Side-chain changes in a nanobody designed against RelE

The target was RelE, the mRNA-degrading endonuclease of a RelBE toxin-antitoxin system from Streptosporangiaceae.

Target sequence: MSEYERAPFELVVGAAARRAISDKLPADIAVGAVEFITSALLENPYRVGKELHEPLTGVHSARLMRDWRILYEIHDEQEPREVHILDIRHRADAYQRR

Starting nanobody, numbered sequentially along the chain: QVQLVESGGGLVQAGGSLRLSCAASGLTDDILWIGWFRQAPGKEREFVAAILWAGVIFYADSVKGRFTISRDNSKNTQYLQMNSLKPEDTAVYYCAADTKYFSRRSPRADYWGQGTQVTVSS

This is the structural model for those sequences.
């Protein structure tokens, strides 16, 4: 059973990430974020980022351009499989709680 | 309350063009995407095109290069310009929108219009 026999992950965007895209990110970063979370991230969310350590166990982080991070969860134990975008933050404060 | 109303469907000969409109009311600034799905008789509803936040646009492969989605910022209306129409484009076309869930495969959305019939004769 190979990876490409399963349906791609579906996208769910959490409230903090929605606010970041609509209100807080520079425009070019917002475009890049939407393009990434709707394409490469859903194709292989394990490959494009890495799982974080405590206290953020279960949260994954992927780079968006040089200075930004997308925080997400992978819900692979269900159908349809889902990637939940939690937040998009600058690298300087990306791994702080809240 | 969000309402989506489609218009512009009809009968057209193959090779022709048609423009669909979707008028939205009650739409908030937190919509993730607005776009179109279609359903042919006996088939499942399938993705056609969508406009996401930041102006990012997706098309289904089967319509890319022939269909253009756009939005009139002043009228809360989005349009689907359909050119070089083929009989296989015959379907009911639904306007759809959602605040957090997006898929180019699953026809899942919180808001759907009633649909407008497009029929392309050979």

Every structure and every effect on binding here was computed rather than measured, reflecting how a prediction judged the interface.

The starting nanobody was the first template, and the first variant made two changes in its CDR3 loop, K100G and Y101D. The modelled interaction became much weaker. Lys100 had formed a backbone hydrogen bond with the target's Val13 and rested against Arg18, while Tyr101 had hydrogen-bonded to the target's Glu10 and touched Val12. The variant had no reliable placement. Glycine may have loosened the loop, and aspartate may have repelled Glu10.

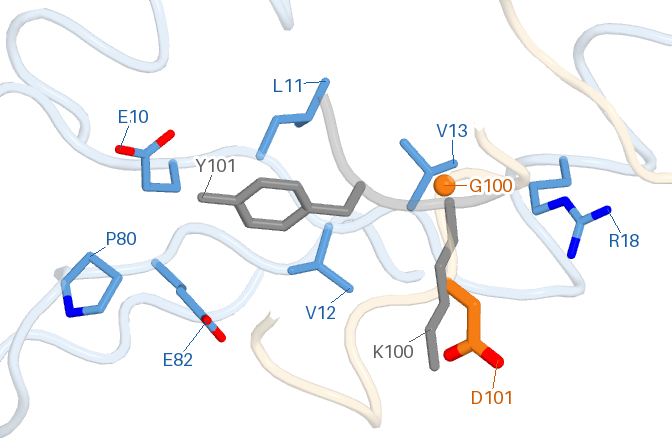
Y101D and K100G are overlaid on the earlier pose near target Glu10, Val13 and Arg18, with old side chains gray, new ones orange and target residues blue. Dashes in these pictures mark polar contacts in a single prediction; a bond that most other predictions lack is treated as absent in the text.

Next came L52P in CDR2 with F102L in CDR3, and the predicted interaction weakened sharply. Leu52 had lain against Val34 and Thr38 on a target helix, and the backbone of Phe102 had bonded to the target's Leu11. No convincing complex emerged. Proline restricts the backbone and could have distorted CDR2, although its effect could not be separated from losing the aromatic ring.

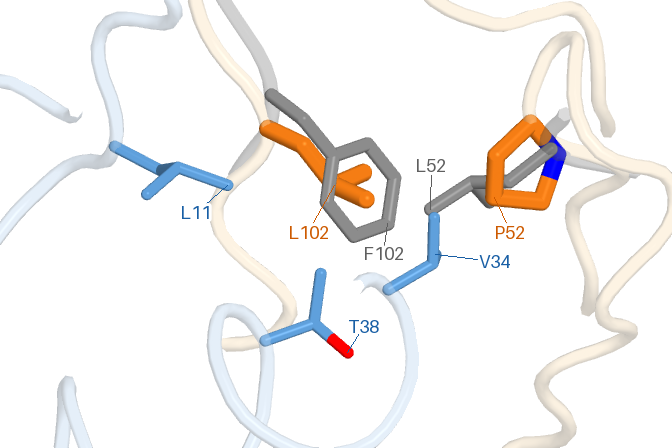
F102L and L52P are shown with target Leu11, Val34 and Thr38.

Changing two CDR3 serines, S103D and S106D, left the modelled interaction far weaker. Both serines had hydrogen-bonded to Glu10 on a target strand, and the variant's position was uncertain. Replacing two hydrogen-bond donors with negative charges beside a glutamate probably turned attraction into repulsion.

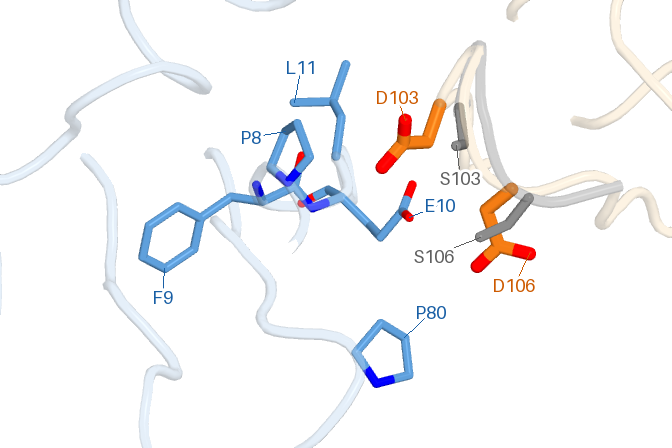
S103D and S106D are overlaid on the earlier pose around target Glu10.

With L32Y in CDR1, L52F in CDR2 and S106W in CDR3, the computed interaction was much weaker. The leucines had touched the target's Val13, Val34 and Thr38, and Ser106 had bonded to its Glu10. Three larger rings may have been hard to fit together, but without a dependable structure no single one could be blamed.

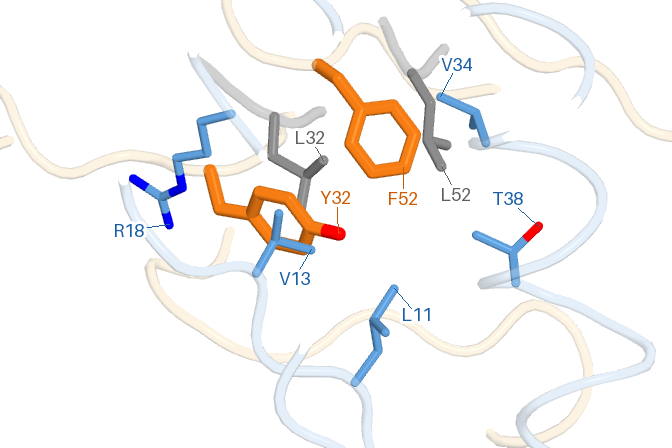
L32Y and L52F appear beside target Val13, Val34 and Thr38.

The pair L32T and F58Y, in CDR1 and CDR2, greatly weakened the modelled interaction. Leu32 had met the target's Val13, and Phe58 its Thr38, but the new residues could not be placed with confidence. Both changes added a hydroxyl at a nonpolar contact, and threonine also shortened the side chain's reach, which may have cost useful packing.

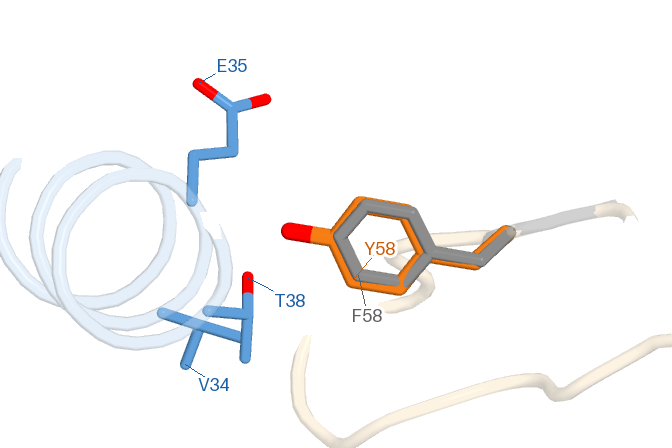
F58Y is superimposed on the earlier pose near target Val34, Glu35 and Thr38.

Another variant combined D30Y in CDR1 with Y101T and R105I in CDR3. Its predicted interaction was weaker. Tyr30 gained a hydrogen bond from its backbone to the target's Arg18, where Asp30 had lacked a steady partner, and Ile105 kept contact with the target's Pro8. Thr101, however, only grazed the target's Leu11 and Val12, and both it and Ser106 lacked the earlier bonds to Glu10. Those losses may have outweighed the gains, which included a salt bridge from binder Arg108 to Glu10.

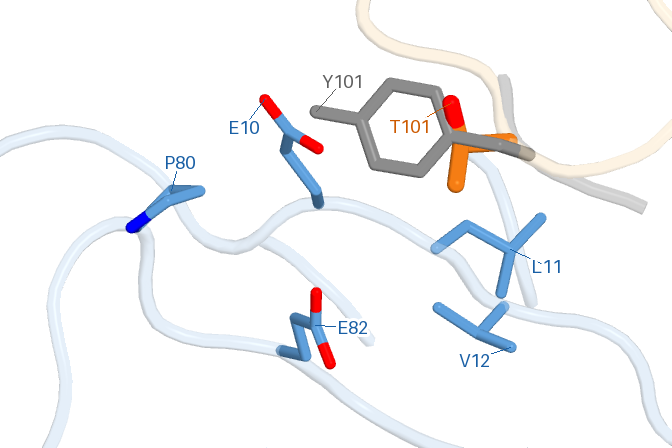
Y101T is shown with target Glu10, Leu11 and Val12.

Still on the starting template, W53L in CDR2 and F102Y in CDR3 made the modelled interaction much stronger. Trp53 had spanned the target's Arg18, Ile21 and Val34, whereas Leu53 settled against Ile21. Tyr102 lay against the target's Pro8 and Glu10, and the backbone bond to Leu11 passed from binder position 102 to Tyr101. As the nanobody shifted, the backbones of its Asp29 and Ile31 bonded to Arg18, and its Lys100 traded the Val13 bond for a salt bridge with Glu10. The benefit may have come from this overall reseating. This variant became the template.

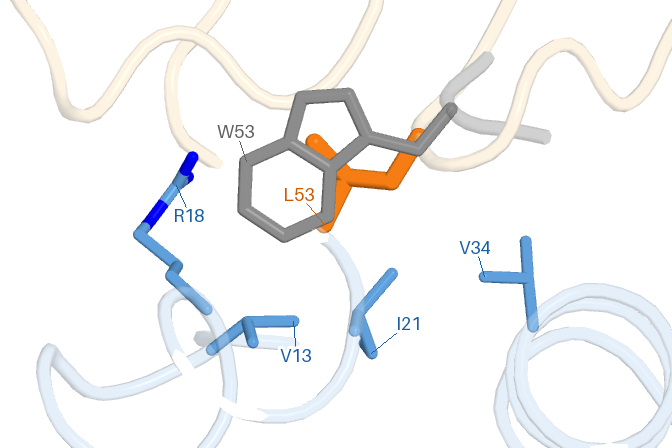
W53L appears among target Val13, Arg18, Ile21 and Val34.

When Y101H and Y102H were introduced into CDR3, the computed interaction grew far weaker. Tyr101 had nestled against the target's Leu11, Thr38 and Leu42, and Tyr102 against its Pro8 and Glu10. The histidine variant found no trustworthy position, perhaps because smaller, more polar rings covered these surfaces poorly.

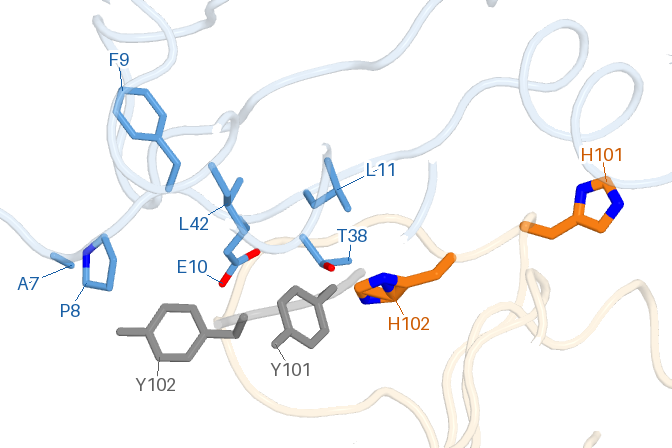
Y101H and Y102H are overlaid on the earlier pose near target Pro8, Glu10, Leu11 and Leu42.

Two neighboring CDR2 changes, L52P and L53Q, gave a much weaker modelled interaction. Leu52 had only brushed the target's Val34 and Thr38, while Leu53 had leaned on its Ile21. The resulting arrangement was uncertain. Proline may have strained the loop, and glutamine's amide would be a poor partner for a hydrophobic isoleucine.

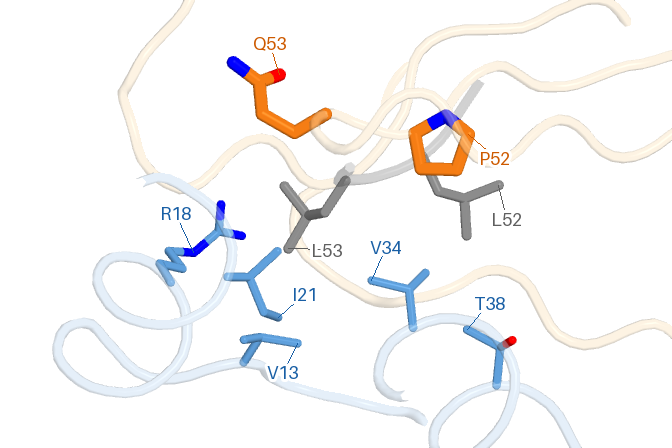
L53Q and L52P are laid onto the earlier pose beside target Ile21, Val34 and Thr38.

After L52S in CDR2 and Y102K in CDR3, the predicted interaction was far weaker. No clear binding mode replaced the light contact of Leu52 with the target helix or that of Tyr102 with the target's Pro8 and Glu10. Lysine could in principle attract Glu10, but any such attraction apparently did not make up for removing both a ring and a leucine.

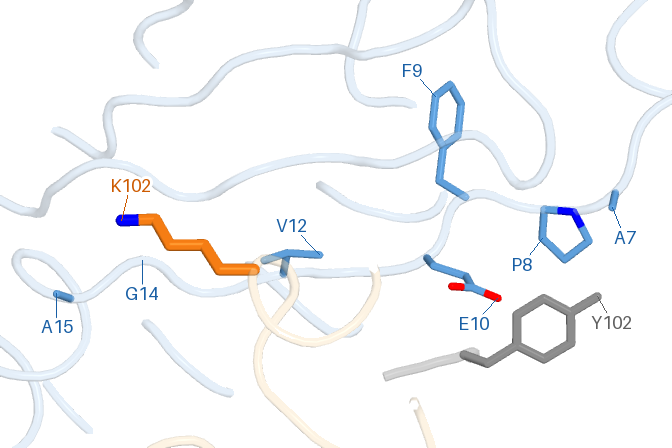
Y102K is superimposed on the earlier pose near target Pro8 and Glu10.

The CDR3 changes Y102N and S103R weakened the modelled interaction severely. Ser103 had no steady target contact in this template, while Tyr102 had covered the target's Pro8 and Glu10. The variant could not be seated reliably. Asparagine may have offered too little surface, or the long arginine may have disturbed the loop.

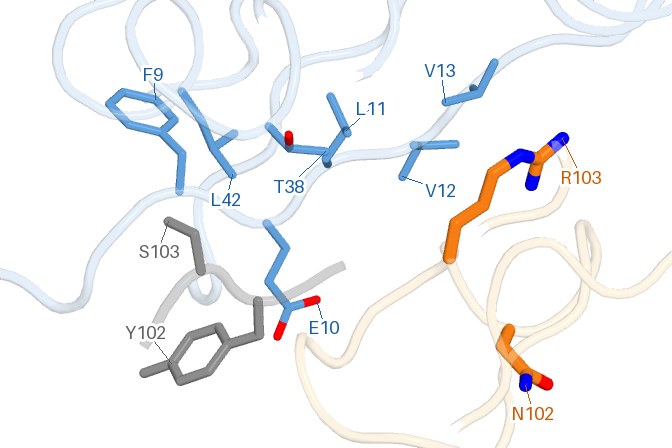
Y102N and S103R are overlaid on the earlier pose along target Glu10, Leu11 and Val12.

At the same positions, Y102D and S103T produced a much weaker computed interaction. Again there was no dependable complex. Threonine was a modest change at a position without a steady partner, so the likelier cause was aspartate, which removed the ring and put a negative charge near the target's Glu10.

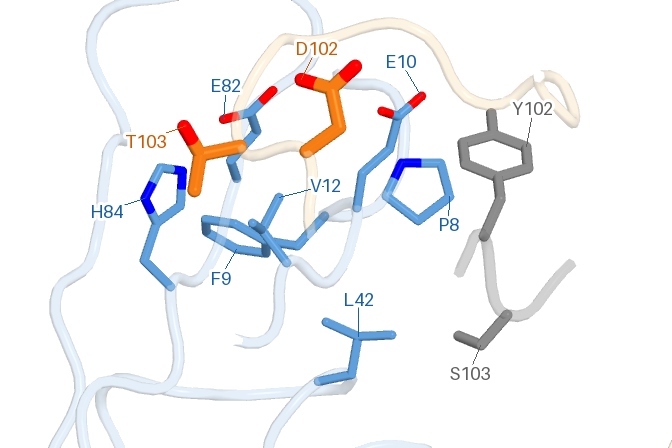
Y102D and S103T are laid onto the earlier pose near target Pro8, Glu10 and Val12.

Then came L32W in CDR1, F58H in CDR2 and S103T in CDR3, and the modelled interaction got stronger. Leu32 had touched the target's Leu11 and Val13, whereas Trp32 reached from Val13 on the strand to Val34 and Ile37 on the helix. His58 kept the contact with the target's Thr38, and Thr103 met its Glu10. The pose shifted again: binder Thr99 replaced Asp29 and Ile31 in bonding to the target's Arg18, and Lys100 exchanged its salt bridge for the backbone bond to Val13. The broad indole plausibly suited this hydrophobic patch, though it was not tested alone. All three changes entered the template.

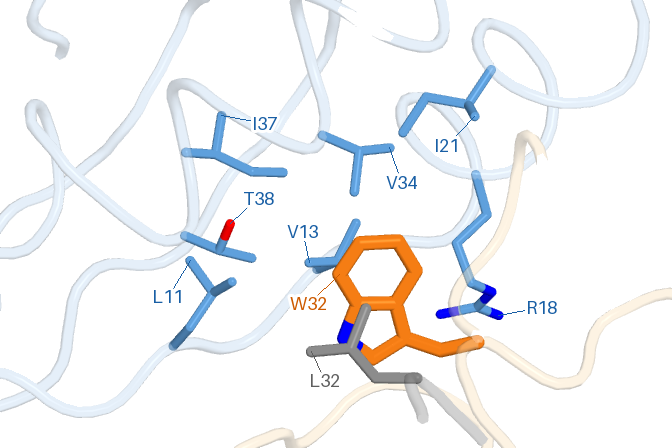
L32W is shown among target Leu11, Val13, Val34 and Ile37.

Pairing I31T in CDR1 with the CDR3 reversion T103S strengthened the predicted interaction. Neither residue at position 31 touched the target steadily. Ser103 hydrogen-bonded to the target's Glu10, where threonine had only rested against it, and Ser106 bonded there too. Binder Trp32 also reached the target's Ile21, and binder Arg104 bonded to the backbone of Thr38. Better hydrogen bonding around Glu10 was a plausible reason, although Thr31 may have helped indirectly. Both changes were carried forward.

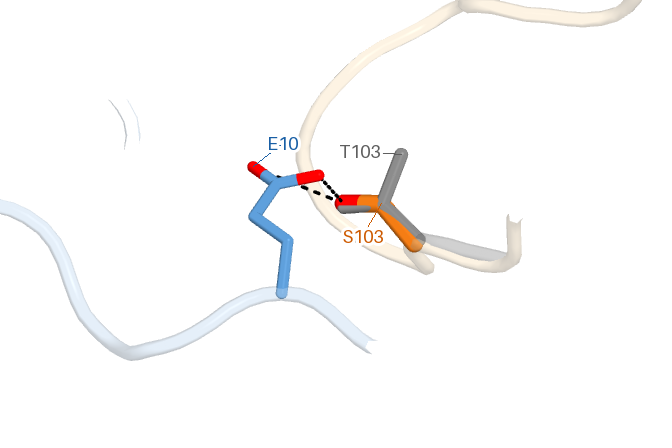
T103S appears beside target Glu10.

With L52A in CDR2 and K100R in CDR3, the modelled interaction became far weaker. Ala52 scarcely reached the target's Val34, against which leucine had sat. Arg100 kept the backbone bond to the target's Val13 but lost lysine's contact with Val12, which Tyr101 picked up, and Ser106 let go of the target's Glu10. Thinner packing may have contributed, but these modest differences did not fully explain so large a drop.

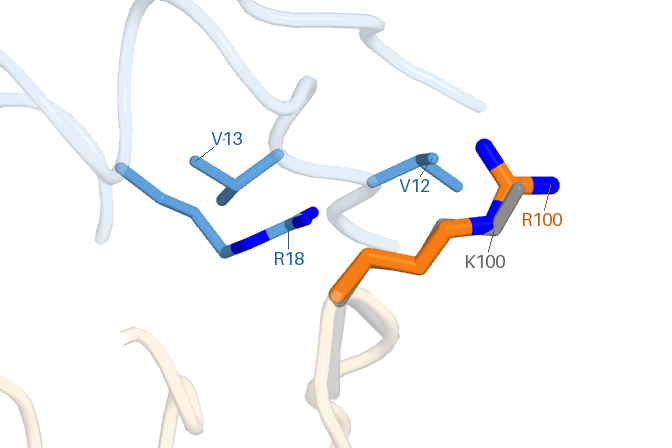
K100R is shown with target Val12, Val13 and Arg18.

A variant carrying W32S in CDR1 with T99V and S103E in CDR3 had a much weaker computed interaction. Trp32 had contacted the target's Leu11, Val13, Ile21, Val34 and Ile37, the backbone of Thr99 had bonded to its Arg18, and Ser103 to its Glu10. No credible placement remained. Serine probably left the hydrophobic patch uncovered, and glutamate may have repelled Glu10. The part played by valine was unclear.

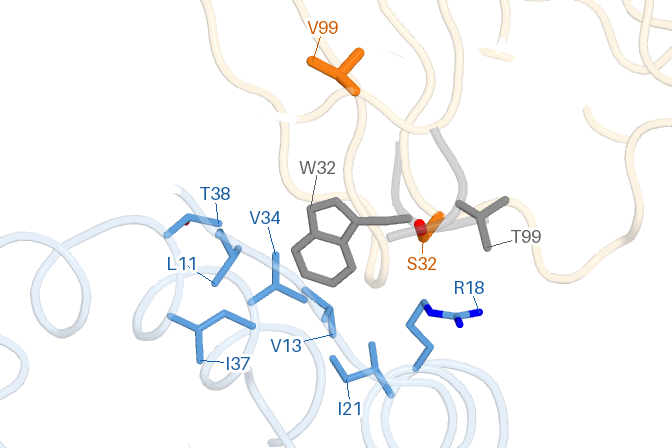
W32S and T99V are overlaid on the earlier pose near target Val13, Arg18, Ile21 and Ile37.

The CDR3 changes R105I and R108H left the modelled interaction essentially unchanged. Ile105 touched the target's Pro8 as arginine had, while His108 gave up the salt bridge to its Glu82. Binder Tyr101 and Ser103 gained packing against the target's Val12 and Glu10, respectively. Either the salt bridge mattered little or those gains offset it. The template was kept.

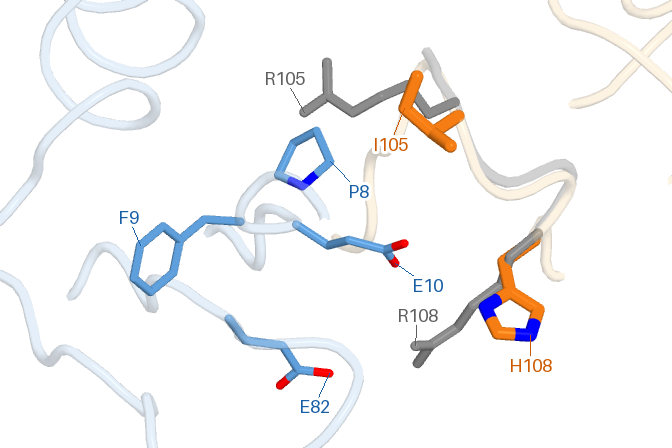
R105I and R108H appear with target Pro8, Glu10 and Glu82.

The best design overall carried I31T, L32W, W53L, F58H and F102Y. Its interface was predicted with confidence, and its modelled interaction was much stronger than that of the starting nanobody.

Final sequence: QVQLVESGGGLVQAGGSLRLSCAASGLTDDTWWIGWFRQAPGKEREFVAAILLAGVIHYADSVKGRFTISRDNSKNTQYLQMNSLKPEDTAVYYCAADTKYYSRRSPRADYWGQGTQVTVSS

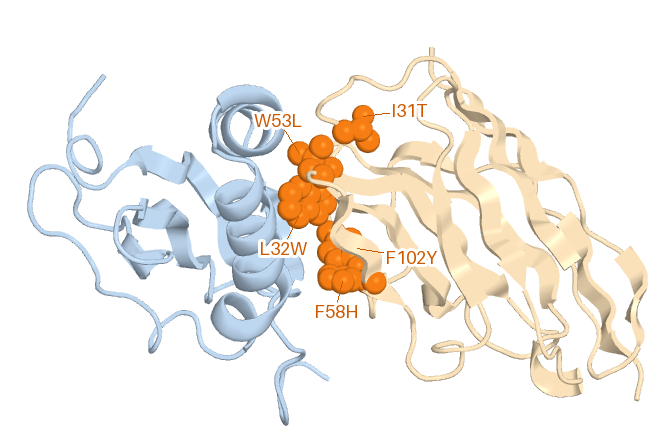
The final complex is shown with the target pale blue, the binder pale orange and the side chains that differ from the start as orange spheres.

So what did this target want from a binder? Changes always came in groups, so the preferences at single positions remained inferences. The predictions favored a broad hydrophobic side chain, tryptophan, at binder position 32, bridging the target's strand at Leu11 and Val13 and its helices at Ile21, Val34 and Ile37. They favored leucines at binder positions 52 and 53, with Ala54 and Val56 continuing the nonpolar surface and histidine accepted at 58.

Along the target strand, the predictions favored backbone hydrogen bonds from binder Lys100 and Tyr102, tyrosine rings at 101 and 102, and small hydroxyl donors at 103 and 106 facing the target's Glu10. The target's Arg18 was met by a salt bridge from binder Asp30 and by the backbone of Thr99, while the binder's arginines at 105 and 108 appeared replaceable. The predictions argued against acidic side chains near Glu10, against proline or small residues at 52, and against shrinking the side chains at 32, 101 and 102.